# Substitutions in a minibinder against a Clostridium phage tail assembly chaperone

The target is a phage tail assembly chaperone from Clostridium.

Target sequence: MTNALDLLLGNEELLQKPSKEFIVRRLSRGDVEFKLTLEAVTMNQFKHIQQMCTDKRGTVDAIGVQVMLLTYGVREFNNKLAENKDKLQDTFTKLGVANSEGLVQKVLLPGEISTIASEITDLSGFGG

Starting binder: MSRRKRERAKILKSLYKILKPWGLISDSEGMVKSLLKALKDFGLDADEEEVRRFVEKAFREER

In silico complex, binder last:
Amino acid sequence: MTNALDLLLGNEELLQKPSKEFIVRRLSRGDVEFKLTLEAVTMNQFKHIQQMCTDKRGTVDAIGVQVMLLTYGVREFNNKLAENKDKLQDTFTKLGVANSEGLVQKVLLPGEISTIASEITDLSGFGG
Amino acid sequence: MSRRKRERAKILKSLYKILKPWGLISDSEGMVKSLLKALKDFGLDADEEEVRRFVEKAFREER
């Protein structure tokens, strides 16, 4: 490989988003782990979160950012993924929530949301 | 440092880490405002001078 583009094309796994597993210990039962798949957010998702959570003075809504990070970055809660659509709709109905933002806030404690949001932030290449 | 002071330092550091990627304002004033809002939203004391000192130190350390 002679340059950066040759490296990229020869190693297509570099195009996959960073991801990791995260276990919510409080929700795990014996040997059955409540396991979430965390993924980096995309540039479009990052921009959308900024638009929704930053006011015109530049002040950021920390709670809103964290919740939205989970709706995009937790694979099991992301209702934009076609493979999740039926399962999430069933879950929303059974738990009495309207959407993934409601699901996140009903299922997880504030500290769990903050921890998972921090992990997604790290996966997305922020913080160094 | 007292237990309360150590807890506040941890809270500020945690909030800063969450907010840092999302601050469209790359200057210290935007970060100060966002931290103050976050402290208020969590029902915590929002001491502007403390937050300013924290932000100044954090920005200095991130060269």
């Amino acid at each position: 490989m002679t340059n950066a583009l040759d490296l990229l094309l020869g190693n297509e796994e570099l195009l996959q988003k960073p991801s990791k597993e995260f276990i919510v210990r409080r929700l795990s039962r014996g040997d059955v782990e409540f396991k979430l798949t965390l993924e980096a957010v995309t540039m479009n998702q990052f921009k959308h979160i900024q638009q929704m959570c930053t006011d015109k003075r530049g002040t950021v809504d920390a709670i809103g950012v964290q919740v939205m990070l989970l709706t995009y970055g937790v694979r099991e809660f992301n209702n934009k993924l076609a493979e999740n659509k039926d399962k999430l709709q069933d879950t929303f109905t059974k738990l009495g929530v309207a959407n993934s933002e409601g699901l996140v806030q009903k299922v997880l404690l504030p500290g769990e949301i903050s921890t998972i949001a921090s992990e997604i932030t790290d996966l997305s290449g922020f913080g160094g | 440092m007292s237990r309360r002071k150590r807890e506040r330092a941890k809270i500020l550091k945690s909030l800063y880490k969450i907010l840092k990627p999302w601050g469209l304002i790359s200057d210290s004033e935007g970060m100060v405002k966002s931290l103050l809002k976050a402290l208020k939203d969590f029902g915590l004391d929002a001491d502007e001078e403390e937050v300013r000192r924290f932000v100044e130190k954090a920005f200095r350390e991130e060269r």

Nothing here was measured: all structures and effects on binding are model predictions.

## Trial 1: Ser34 to Ala and Ala58 to Lys

Predicted affinity was about level with that of the starting design, which remained the reference. Binder Ser34 had hydrogen-bonded to the backbone of target Val60, which alanine only grazed, and position 58 had no lasting contact either way. The bond therefore seemed dispensable.

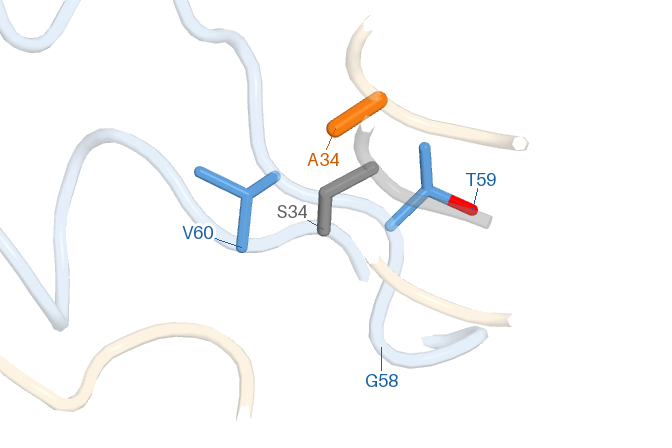
Ser34 to Ala near target Thr59 and Val60, with the old side chain gray, the new one orange and target residues blue. Here and below, any dashes link polar atoms that lie close in one sampled model; the text counts only contacts that most of the models share.

## Trial 2: Pro21 to Gly and Phe42 to Trp

The pair raised predicted affinity and became the reference. Phe42, on the binder's second helix, had rested against target Ile63, while the larger tryptophan also reached Pro110 and Ile113, plausibly covering more nonpolar surface. Glycine gave up most of proline's contact with target Phe126. The binder also shifted, bringing its Ile11 against target Pro110 and Gly111, so neither substitution can take sole credit.

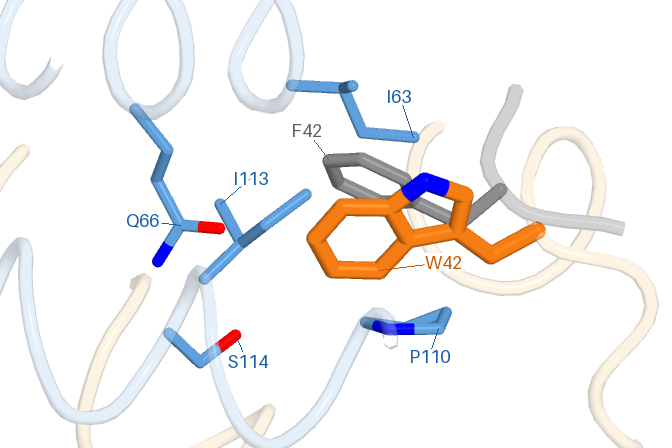
Phe42 to Trp near target Ile63, Pro110 and Ile113, with the old binder laid onto the new pose.

## Trial 3: Ser14 to Asn

Predicted affinity rose again, and Asn14 was carried forward. On the binder's first helix, serine had hydrogen-bonded to target Gln66 and the backbone of Ser114. Asparagine bonded to and lay against both Ser114 and Ser118, suggesting that its longer amide better spanned these neighboring helical turns.

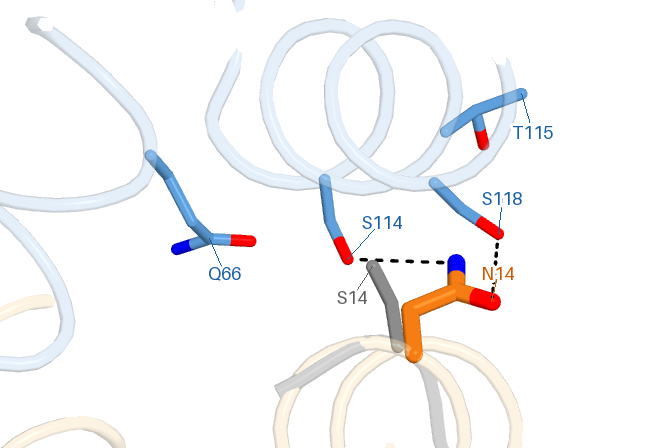
Ser14 to Asn among target Gln66, Ser114 and Ser118.

## Trial 4: Asn14 to Ser and Leu15 to Lys

This variant had far lower predicted affinity and was dropped. The model could not place it reliably, leaving no new contacts to read. Serine had been tolerated at 14 before, so suspicion falls on lysine, a long, charged replacement for a leucine nestled against target Ala62 and Gln66.

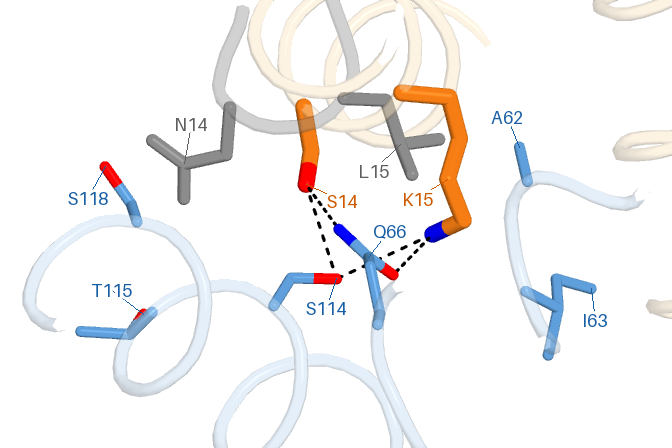
Asn14 to Ser and Leu15 to Lys near target Ala62, Gln66, Ser114 and Ser118.

## Trial 5: Ser28 to Pro

Predicted affinity hardly moved, and the reference stood. Neither serine nor proline at this second-helix position stayed in touch with the target.

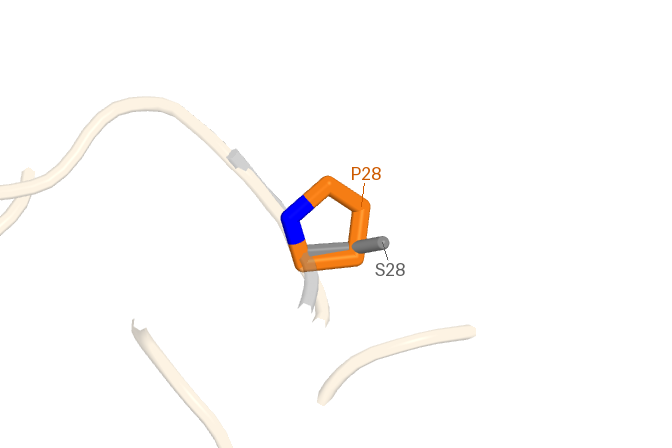
Ser28 to Pro, with no target residue close enough to draw.

## Trial 6: Lys17 to Leu and Leu24 to Asn

Predicted affinity fell sharply, so neither was kept. No dependable binding arrangement emerged. Binder Lys17 had formed a salt bridge with target Asp122 and a hydrogen bond with Ser118, both beyond a leucine side chain. Leu24, in the binder's first loop, had sat against target Phe46, Gln50, Val60 and Val65, a mostly greasy patch ill suited to asparagine. Either loss could have been responsible.

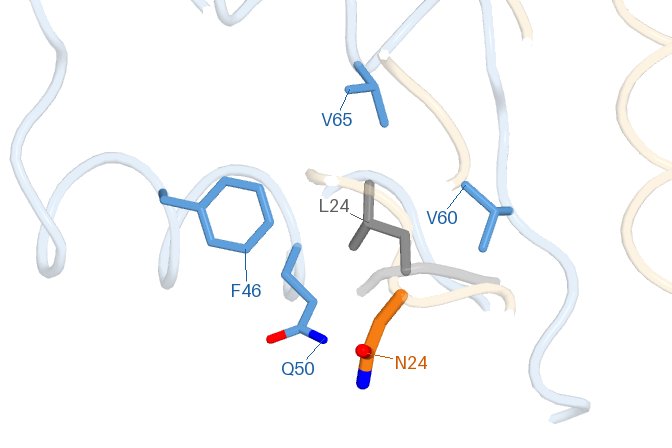
Leu24 to Asn near target Phe46, Gln50, Val60 and Val65, with the variant laid onto the earlier design's pose.

## Trial 7: Trp22 to Met and Leu44 to Tyr

Higher predicted affinity made this the new reference. Methionine, on the binder's first helix, retained tryptophan's packing with target Phe46, Leu69, Thr121 and Phe126, but gave up Val41, Ser124 and a hydrogen bond to Thr121. A flexible chain may fit this hydrophobic pocket more comfortably than a rigid ring. However, Tyr44 also brushed target Pro110, and binder Lys10 gained a hydrogen bond to target Thr115, so the cause remained uncertain.

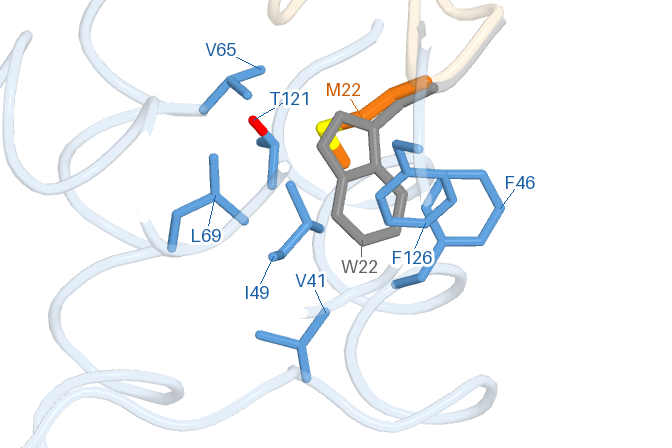
Trp22 to Met among target Phe46, Leu69, Thr121 and Phe126.

## Trial 8: Trp42 to Ile and Tyr44 to Ile

The result was lower predicted affinity, and both aromatics stayed. Ile42 still met target Ile63 and Pro110 but no longer Gln66 or Ile113, while Ile44 lost tyrosine's faint touch on Pro110. This surface appeared to reward a broad ring.

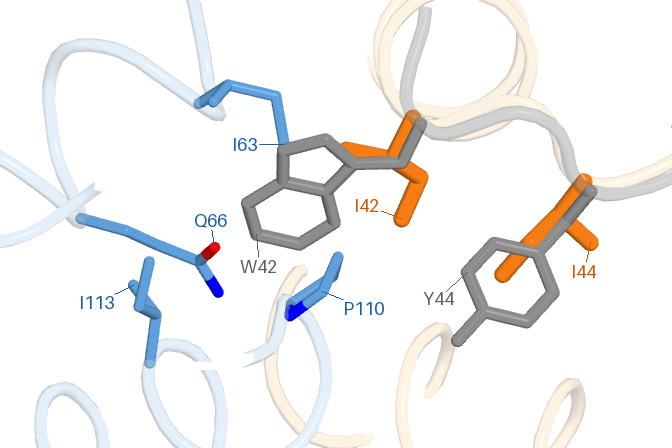
Trp42 to Ile and Tyr44 to Ile near target Ile63, Gln66, Pro110 and Ile113.

## Trial 9: Leu15 to Gln and Met22 to Tyr

Predicted affinity was lower, leaving the reference in place. Gln15 kept contact with target Gln66 but not Ala62. Tyr22 touched all of methionine's partners and regained target Val41. A ring may have fitted poorly despite its reach, although the contacts did not settle which substitution hurt.

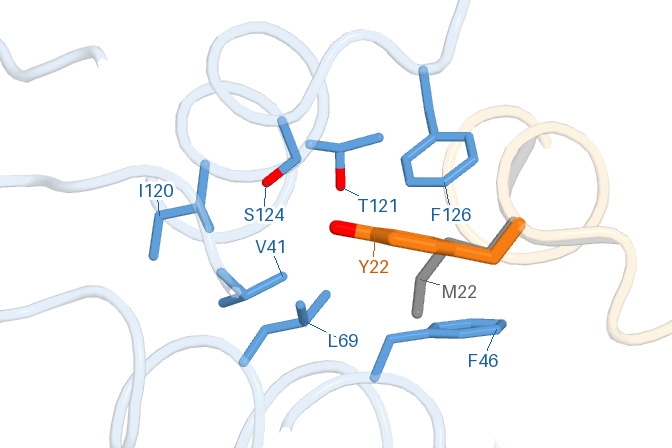
Met22 to Tyr among target Val41, Phe46, Leu69 and Phe126.

## Trial 10: Leu15 to Lys and Leu24 to Asp

A steep drop in predicted affinity ruled this pair out. The model found no convincing way to seat the binder. Both substitutions put charge where leucine had packed, against target Ala62 and Gln66 at position 15, and Gln50, Val60 and Val65 at position 24. Shielding those charges from water would probably be costly.

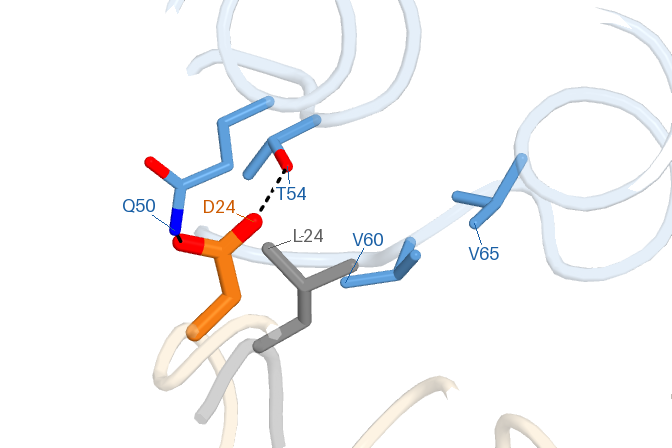
Leu24 to Asp near target Gln50, Val60 and Val65.

## Trial 11: Leu15 to Phe

Phenylalanine lowered predicted affinity and was discarded. It lay against target Gln66 without leucine's contact with Ala62, and binder Trp42 lost its own contact with Gln66. The site may have been too tight for a ring.

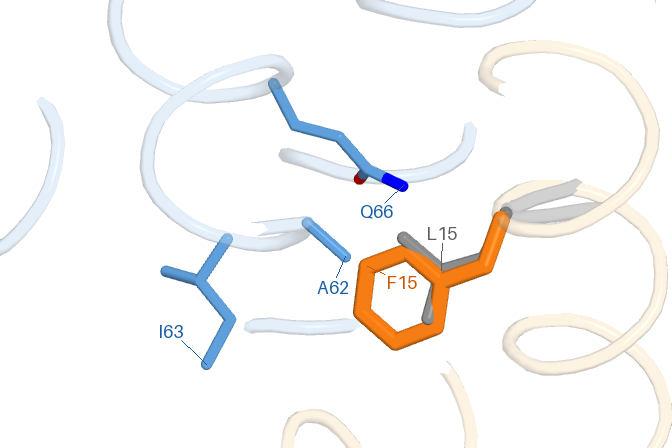
Leu15 to Phe beside target Ala62 and Gln66.

## Trial 12: Leu24 to Tyr

Predicted affinity came out lower, so Leu24 was retained. Tyrosine left target Val60, but added packing with Phe46 and Ile49 and hydrogen bonds to the backbone of Phe46 and Gln50. These contacts do not readily explain the decline, though the patch may prefer a compact, wholly nonpolar side chain.

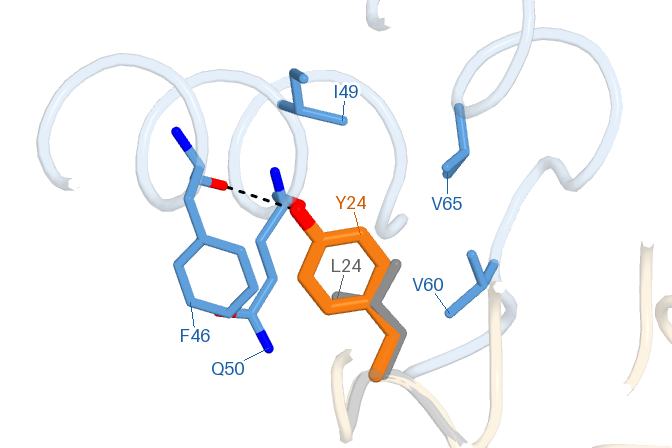
Leu24 to Tyr among target Phe46, Ile49, Gln50, Val60 and Val65.

## Trial 13: Ile11 to His and Asn14 to Ala

Together these gave much lower predicted affinity and were set aside. His11 kept isoleucine's contact with target Pro110 but lost Gly111. Ala14 could not replace asparagine's hydrogen bond to target Ser114 or its packing on Ser118. Binder Trp42 also lost target Gln66 and Ile113, suggesting a wider loosening.

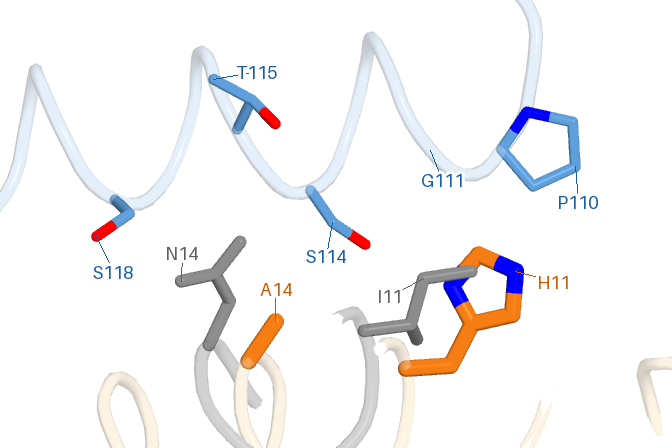
Ile11 to His and Asn14 to Ala near target Pro110, Gly111, Ser114 and Ser118.

## Trial 14: Ile11 to Gln and Gly21 to Ala

Predicted affinity was far below that of the reference, which stayed. Gln11 traded packing on target Pro110 and Gly111 for a hydrogen bond to Ser114, while Ala21 made firmer contact with target Phe126. Binder Lys10, Asn14 and Ile18 all lost contacts. Together with the histidine result, this hinted that position 11 needs a nonpolar side chain, though it was never changed alone.

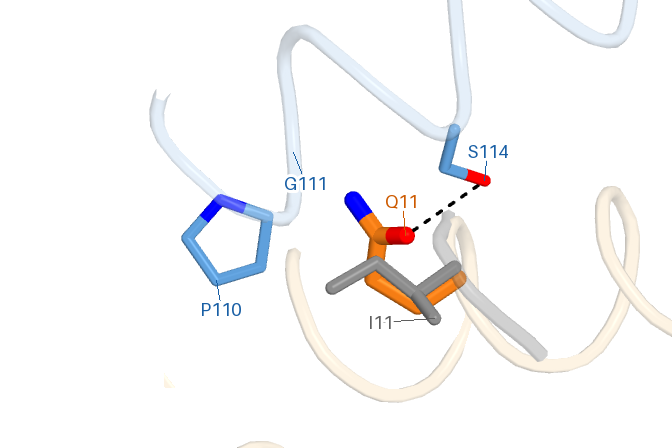
Ile11 to Gln near target Pro110, Gly111 and Ser114.

## Trial 15: Lys33 to Glu and Ala38 to Gly

The pair lowered predicted affinity and was not adopted. Glu33 replaced a like-charge encounter with target Arg57 with a salt bridge, and hydrogen-bonded to Thr59. However, Gly38 lost most of alanine's packing on target Ile63, and binder Asp41 came near the similarly charged target Asp61. Those costs, along with glycine's tendency to weaken helices, may have outweighed the new bonds.

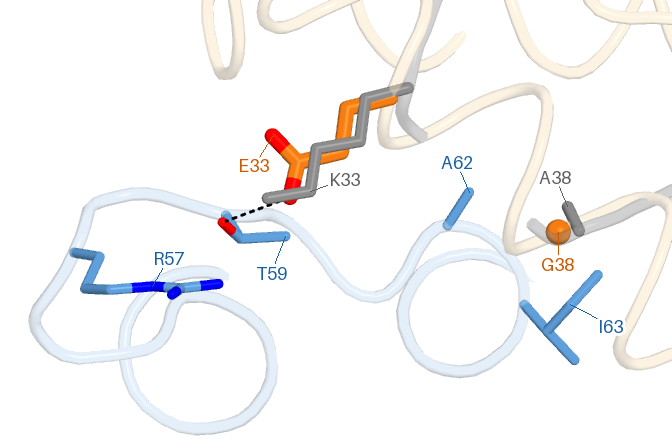
Lys33 to Glu and Ala38 to Gly near target Arg57, Thr59 and Ile63.

## Trial 16: Lys5 to Glu and Leu15 to Thr

Predicted affinity was far higher, and both entered the reference. Thr15 gave up target Ala62 but both packed against and hydrogen-bonded to Gln66. Binder Met22 gained contact with target Val65, and Tyr44 settled onto Pro110, while Lys10 exchanged its bond to Thr115 for packing on Gly111. A small polar residue may have allowed a closer fit. Position 5 had no persistent contact before or after, but a contribution from its charge reversal cannot be excluded.

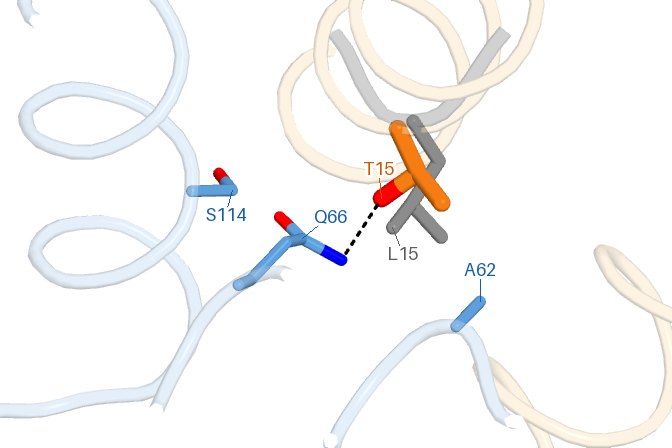
Leu15 to Thr near target Ala62, Gln66 and Ser114.

## What this target wants from a binder

The best design came from trial 16, with a confidently modelled interface and far higher predicted affinity than the start. It carried Glu5, Asn14, Thr15, Gly21, Met22, Trp42 and Tyr44.

Final binder: MSRRERERAKILKNTYKILKGMGLISDSEGMVKSLLKALKDWGYDADEEEVRRFVEKAFREER

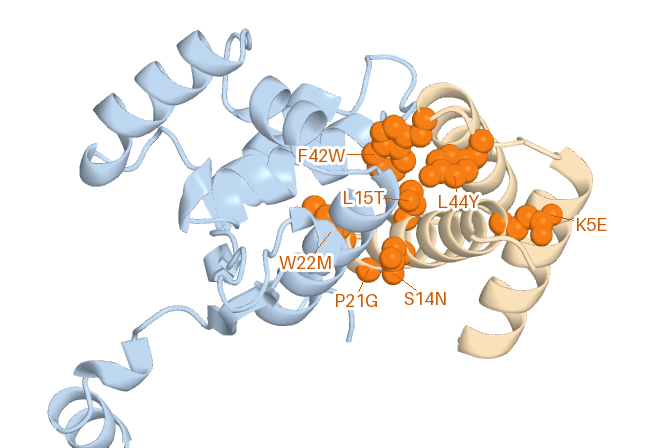
The final complex, with the target pale blue, the binder pale orange and side chains that differ from the start as orange spheres.

The predictions favor nonpolar anchors in two regions. In one, the binder's flexible Met22 sits among target Phe46, Val65, Leu69, Thr121 and Phe126, with Leu24 nearby on Val60 and Val65. In the other, the binder's broad Trp42 covers target Ile63, Pro110 and Ile113, supported by Ile11 and Tyr44 on Pro110 and Ala38 on Ile63. Binder Ile18, never varied, lies against target Gln66, Ala117, Ser118 and Thr121.

Along the binder's first helix, the predictions favor well-matched polar residues: an amide at 14 for target Ser114 and Ser118, a small hydroxyl-bearing side chain at 15 for Gln66, and a positive charge at 17 for Asp122.

They disfavor long or bulky residues at binder position 15, polar ones at 11 and 24, a smaller side chain at 42 and glycine at 38, though much of that evidence comes from paired substitutions. Extra hydrogen bonds did not reliably raise predicted affinity when they came at the expense of existing packing.